Biochemist: The target is the catalytic N-terminal domain-containing protein of the pyrroline-5-carboxylate reductase type from an unclassified Sphingomonas: MKIAVIGTGRVGSAIAPNIAAAGHDVVYGVRDPADPKHAGGDGIARRSTADAAAWADIIVLAIGWDAVDGALATMGPITGKILIDPINPYDFRNNLAPLIAPDQSAAVLLQAKTDAVVVKALNQVGSGVMADAPVRRIKPLQFVAADDATAKAAVMQLLTDIGFDVRDAGGLDYARELEGMARLWIAQAFGLGLAPTMGWALTGPDA

The starting binder is a nanobody, numbered sequentially along its chain: QVQLQESGGGLVQPGGSLRLSCAASGTDYKIENMGWYRQAPGKERELVASIAEPDIILYAESVEGRFTISRDNVKNTLYLQMNSLKPEDTAMYYCRDIDTDSWGQGTQVTVSS

This is the structural model for those sequences.
Amino acid sequence: MKIAVIGTGRVGSAIAPNIAAAGHDVVYGVRDPADPKHAGGDGIARRSTADAAAWADIIVLAIGWDAVDGALATMGPITGKILIDPINPYDFRNNLAPLIAPDQSAAVLLQAKTDAVVVKALNQVGSGVMADAPVRRIKPLQFVAADDATAKAAVMQLLTDIGFDVRDAGGLDYARELEGMARLWIAQAFGLGLAPTMGWALTGPDA
Amino acid sequence: QVQLQESGGGLVQPGGSLRLSCAASGTDYKIENMGWYRQAPGKERELVASIAEPDIILYAESVEGRFTISRDNVKNTLYLQMNSLKPEDTAMYYCRDIDTDSWGQGTQVTVSS
Repeated sequence: MKIAVIGTGRVGSAIAPNIAAAGHDVVYGVRDPADPKHAGGDGIARRSTADAAAWADIIVLAIGWDAVDGALATMGPITGKILIDPINPYDFRNNLAPLIAPDQSAAVLLQAKTDAVVVKALNQVGSGVMADAPVRRIKPLQFVAADDATAKAAVMQLLTDIGFDVRDAGGLDYARELEGMARLWIAQAFGLGLAPTMGWALTGPDA
Repeated sequence: QVQLQESGGGLVQPGGSLRLSCAASGTDYKIENMGWYRQAPGKERELVASIAEPDIILYAESVEGRFTISRDNVKNTLYLQMNSLKPEDTAMYYCRDIDTDSWGQGTQVTVSS
């Protein structure tokens, strides 16, 4: 599959190498691909956000909530493409204060802004857990929420390929709960005594 | 394992201010995911504030608006600015590297008239 990772921050740089190692075609989408800050050696092409989005089948919005409107405008037509939303709509500098109303989610708001098919995923653990997921003895859990069954299945396969234990979370309206799961992970990892290397796991009677 | 040394505690009157420092001793170690914790006599250790990459900052409700956590990555030092101190803030204050679960020896803060 052709995957565009929009943004080279901690989330984008954690997942793009794993996507390439799994045998998918991946590029980064960046504002200025000629900027010398993009020199450096993970072997993954940098393209403009517009070129990356036009090329890709699956787009990962590895950016902050405040950058969404600008990125959508820059990408141009993405009708029918899969758009993965890893965004947690919190003010990380202000005790995780919510950036949106309590009855909303970033994913549902994003879906209202685009003709792409929004899928909620990759928001539930820290980037360090995402980076080393393929080499962990116990695969970290990753829920996927979406309304389109074909898009959900494609994203679930991609996340399985990069080392997650992937589970269907239901429709896109469950993205609110997945965003809450992220808030809880941050509080546990950085506030309440768990290490940021911890991930989620589902256990059952046969585990 | 990183070595952490707190400083800046002391005796202060209610309403006063203190600035705690936590120096990470070492060669190439850089602080990244850090926290301040406190323990009053007879109580469990509790979070005061934490700071994590890229810029995640958490505060206990009891100190929000009064305390500010920060770090200087050049000096490899964590800070806690404590303003409007109350007797309830009296405790031993500990610095923690969250990634390694390493703790300093602590610095005493006493808020008393």

Where do they meet?

Structural biologist: At the target's helical residues R10, I186 and F190 and nearby loops, including F92 to L96. The binder's CDR2 supplies most contacts, with help from CDR1, CDR3 and the framework. All structures and outcomes here are computed predictions, not measurements.

Biochemist: How does N to L at binder position 33 look for binding?

Structural biologist: Poor; predicted binding deteriorates sharply. N33 in CDR1 rests against the target's F190. Leucine might seem to suit an aromatic neighbour, but this candidate yields no reliable pose to explain the loss.

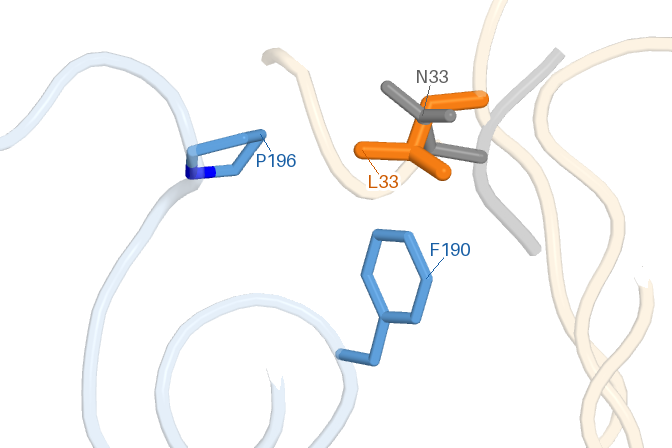
N to L at position 33, with target F190 and P196; the old side chain is gray, the new orange and target residues blue. In every panel, a dashed line is a polar contact in that particular model; the description keeps to bonds found in a majority of the models.

Biochemist: What consequence does L to R at position 58 have?

Structural biologist: Modelled binding becomes much weaker. L58 in CDR2 sits against the target's L96, I186 and F190. The arginine candidate cannot be placed confidently, but a charge probably suits that greasy patch badly.

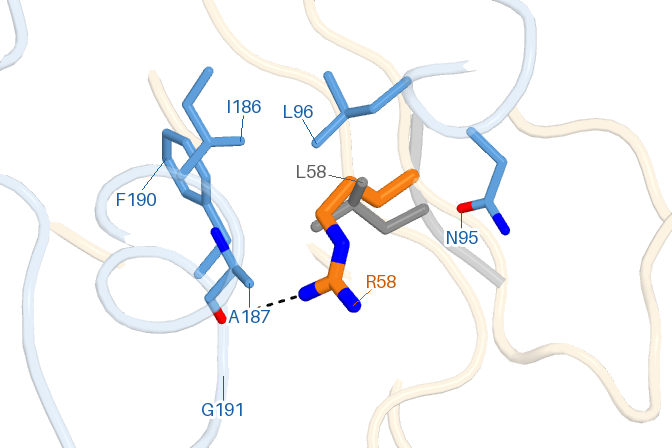
L to R at position 58, with target L96, I186 and F190.

Biochemist: Does binding survive I to Y at position 57 intact?

Structural biologist: Yes, and it is predicted to improve. Both residues hydrogen-bond backbone to backbone with the target's F92 and N95 and lean on R93, whose flat charged group may favor a ring. Elsewhere, the binder's R96 gains a hydrogen bond to the target's G191 backbone and W103 reaches target L192, while L58 leaves target I186. This becomes the running best.

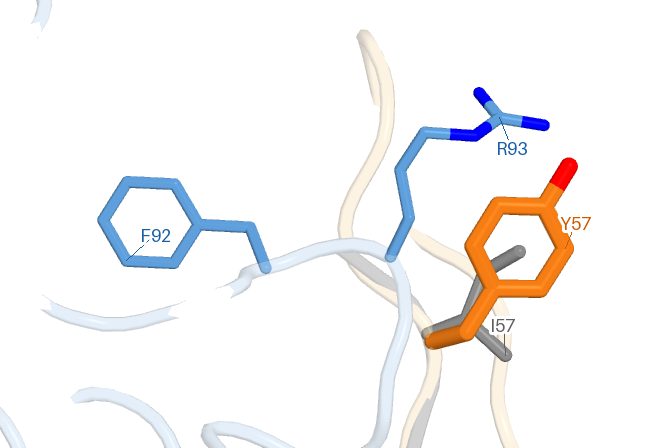
I to Y at position 57, with target F92 and R93.

Biochemist: Does P to E at position 54 reduce binding?

Structural biologist: No, it increases predicted binding. Proline lies against the target's R10, whereas glutamate only grazes R93. The binder's E32 salt-bridges to target R10 and E53 gains target F190, though D55 loses its salt bridge to R93. Removing proline may let CDR2 settle better. The substitution joins Y57 in the running best.

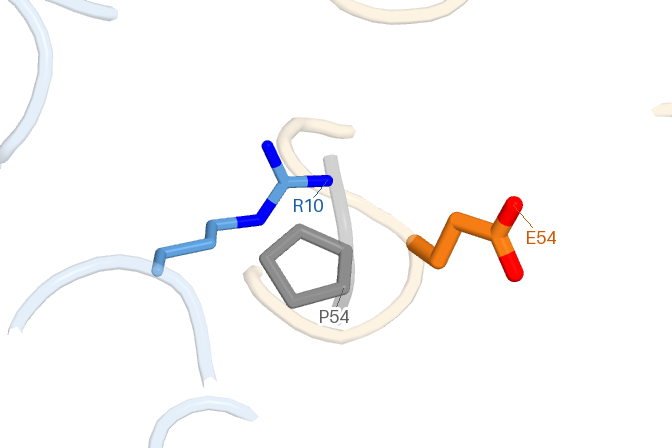
P to E at position 54, with target R10.

Biochemist: How does reverting Y to I at position 57 look?

Structural biologist: Poor; computed binding deteriorates. The local contacts persist, and the binder's E54 and D55 gain salt bridges to target R10 and R93. However, the binder's Y37 loses target L192, and its R96 loses the G191 bond. Extra salt bridges apparently don't compensate.

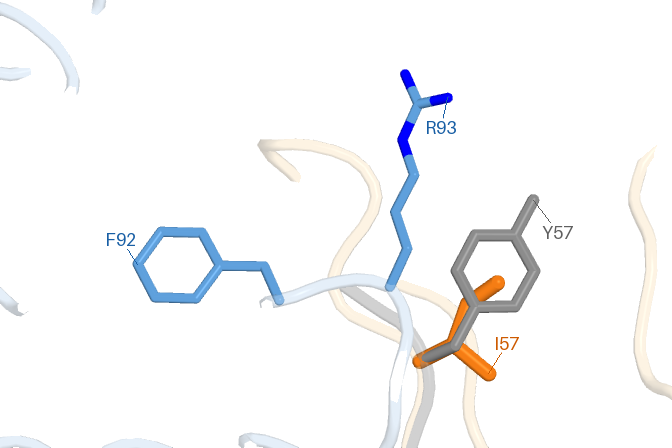
Y to I at position 57, with target F92 and R93.

Biochemist: What does I to V at position 56 do to binding?

Structural biologist: Predicted binding becomes weaker. I56 in CDR2 spans the target's F92, I186 and F190, while valine reaches only F92. One carbon shorter, it probably underfills this hydrophobic space.

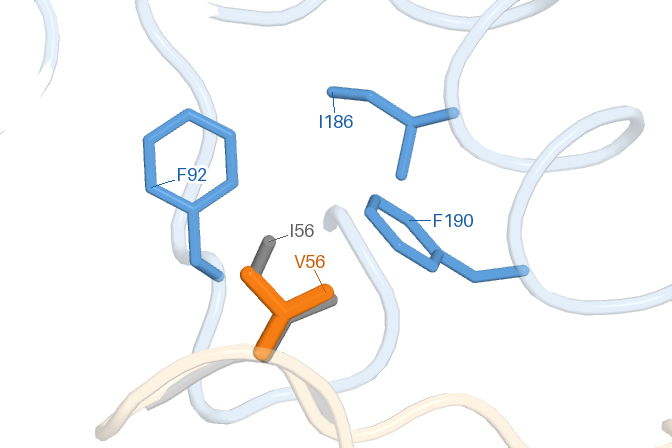
I to V at position 56, with target F92, I186 and F190.

Biochemist: Does binding survive Y to N at position 57?

Structural biologist: No, it weakens greatly in the model. Asparagine keeps the backbone bonds to target F92 and N95 and still touches R93, so the contacts don't account for the drop.

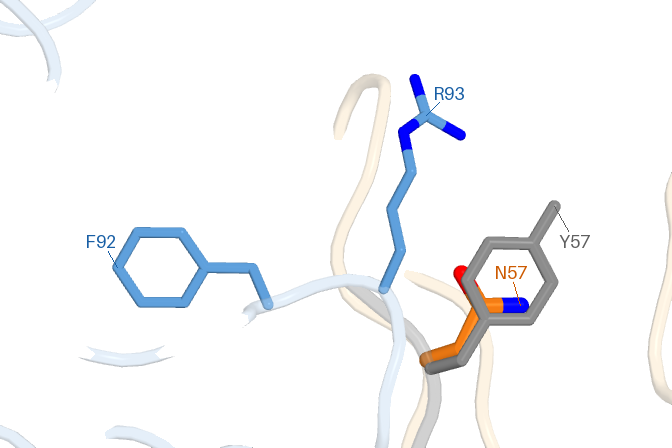
Y to N at position 57, with target F92 and R93.

Biochemist: Does N to K at position 33 reduce binding?

Structural biologist: Yes, the predicted reduction is large, and no trustworthy pose emerges. Since leucine also fares badly, the spot beside target F190 may need asparagine's compact, neutral amide.

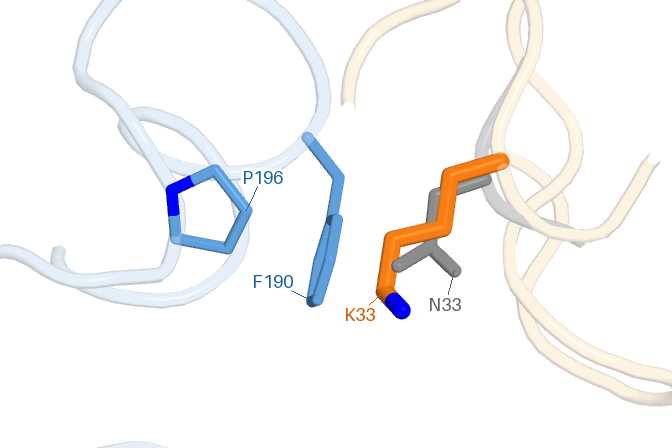
N to K at position 33, with target F190 and P196.

Biochemist: How does Y to L at position 57 look?

Structural biologist: Unfavorable; modelled binding declines. Leucine preserves the local contacts but, like isoleucine, costs the binder's Y37 and R96 their contacts with target L192 and G191. Hydrophobicity alone seems unable to replace tyrosine.

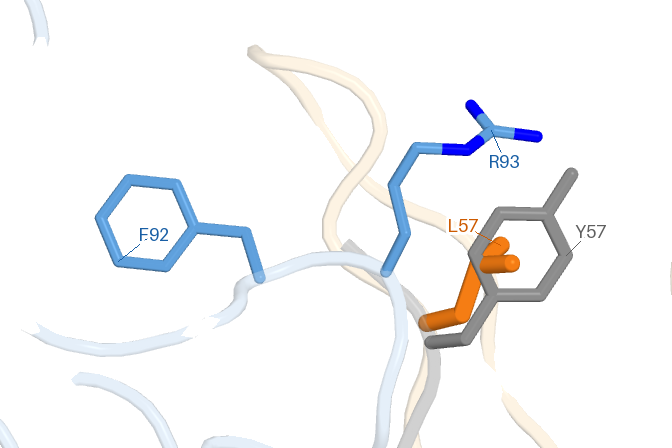
Y to L at position 57, with target F92 and R93.

Biochemist: What consequence does E to I at position 53 have?

Structural biologist: Binding is expected to become weaker. E53 in CDR2 salt-bridges to the target's R10 and touches F190. Isoleucine merely rests against R10, and the binder's E32 loses its bridge there too. That arginine probably wants an acidic partner.

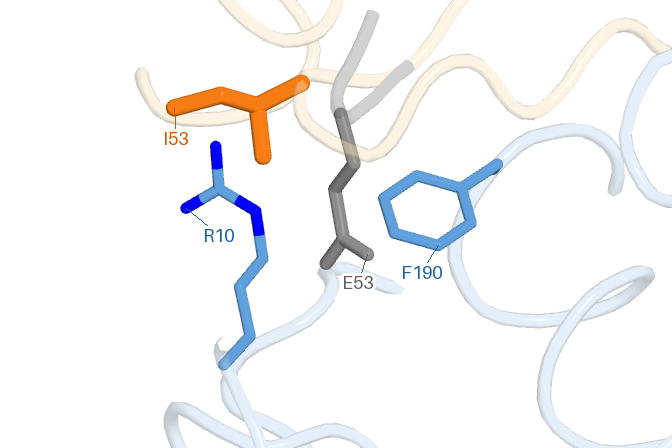
E to I at position 53, with target R10 and F190.

Biochemist: Does binding survive Y to W at position 59 intact?

Structural biologist: Yes, and the predicted improvement is large. Tryptophan keeps this CDR2 position's backbone hydrogen bond to target N95 and adds packing against N94 and N95. Its broad ring plausibly covers those flat amides well enough to outweigh the lost bond from the binder's E64 to N95. W59 joins the running best.

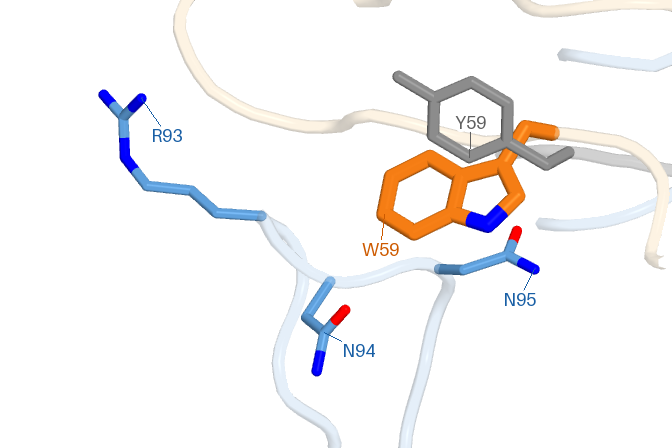
Y to W at position 59, with target R93, N94 and N95.

Biochemist: Does Y to S at position 57 reduce binding?

Structural biologist: Yes, the model says it does. Serine keeps the backbone bonds and the contact with target R93, while the binder's L58 trades target A187 for N95. A small side chain presumably covers R93 less well, though the contacts don't establish that.

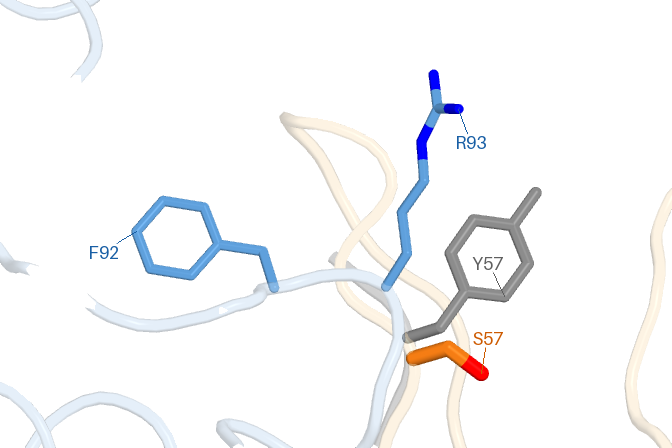
Y to S at position 57, with target F92 and R93.

Biochemist: How does I to F at position 56 look?

Structural biologist: Very poor; predicted binding falls steeply. Phenylalanine keeps the target's F92, I186 and F190 and adds L96, but the binder's E32 loses its bridge to R10, and Y37 shifts from target G191 to F190. The ring may be too bulky, displacing the binder.

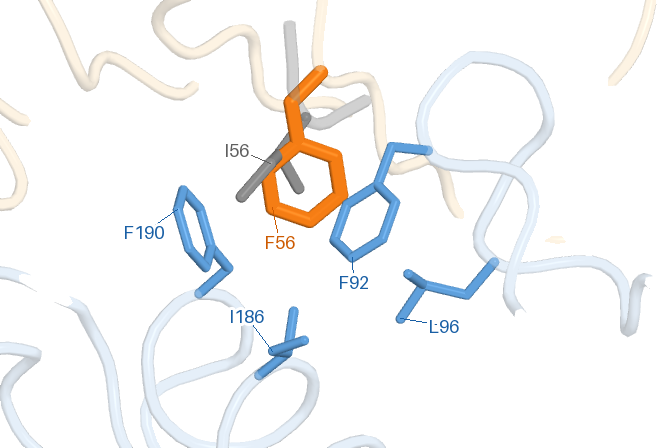
I to F at position 56, with target F92, L96, I186 and F190.

Biochemist: What follows from I to T at position 98?

Structural biologist: Computed binding becomes much weaker. I98 in CDR3 nestles against the target's F190 and P196, while threonine only brushes A189, L194 and P196. Being smaller and polar, it probably leaves that nonpolar surface poorly covered.

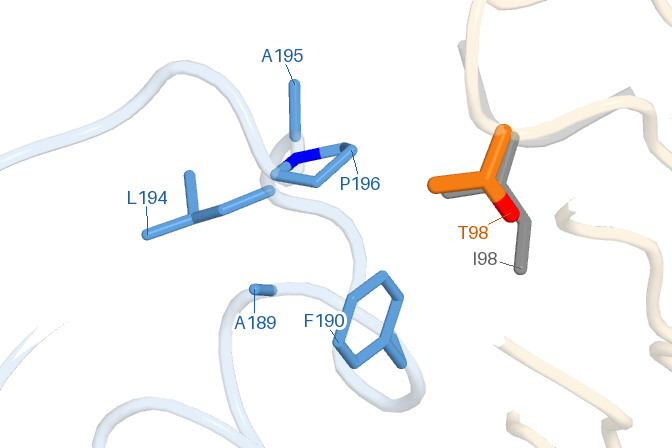
I to T at position 98, with target A189, F190, L194 and P196.

Biochemist: Does binding survive W to F at position 59 intact?

Structural biologist: No, it is predicted to weaken. Phenylalanine retains the backbone bond and packing with target N95 but misses N94, although the binder's E64 regains N95. With tyrosine also ranking lower, tryptophan's reach seems to matter.

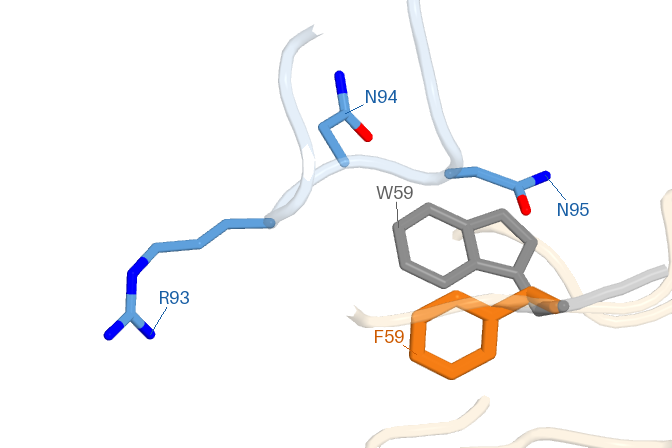
W to F at position 59, with target R93, N94 and N95.

Biochemist: Which design is best overall?

Structural biologist: The one carrying P to E at position 54, I to Y at 57 and Y to W at 59. It has a confidently modelled interface and far better predicted binding than the start: QVQLQESGGGLVQPGGSLRLSCAASGTDYKIENMGWYRQAPGKERELVASIAEEDIYLWAESVEGRFTISRDNVKNTLYLQMNSLKPEDTAMYYCRDIDTDSWGQGTQVTVSS

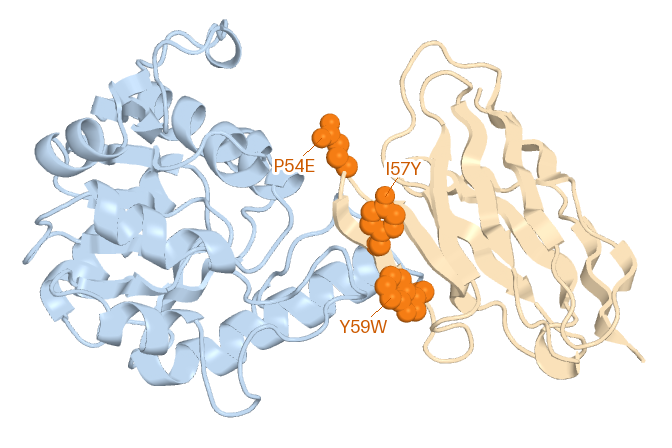
The final complex, with the target pale blue, the binder pale orange and side chains differing from the start as orange spheres.

Biochemist: What does this target want from a binder?

Structural biologist: The predictions favor well-fitted aliphatic side chains around the target's F190, namely the binder's I56, L58 and I98, with asparagine kept at 33. Along the target's F92 to N95 loop, they favor backbone hydrogen bonds accompanied by large aromatics, tyrosine at 57 and tryptophan at 59. They also prefer glutamate at 53, facing target R10, and glutamate over proline at 54.

They argue against shrinking or enlarging I56, putting charge at 58 or a small polar residue at 98, and using smaller side chains at 57 or 59. Added contacts alone don't guarantee better predicted binding.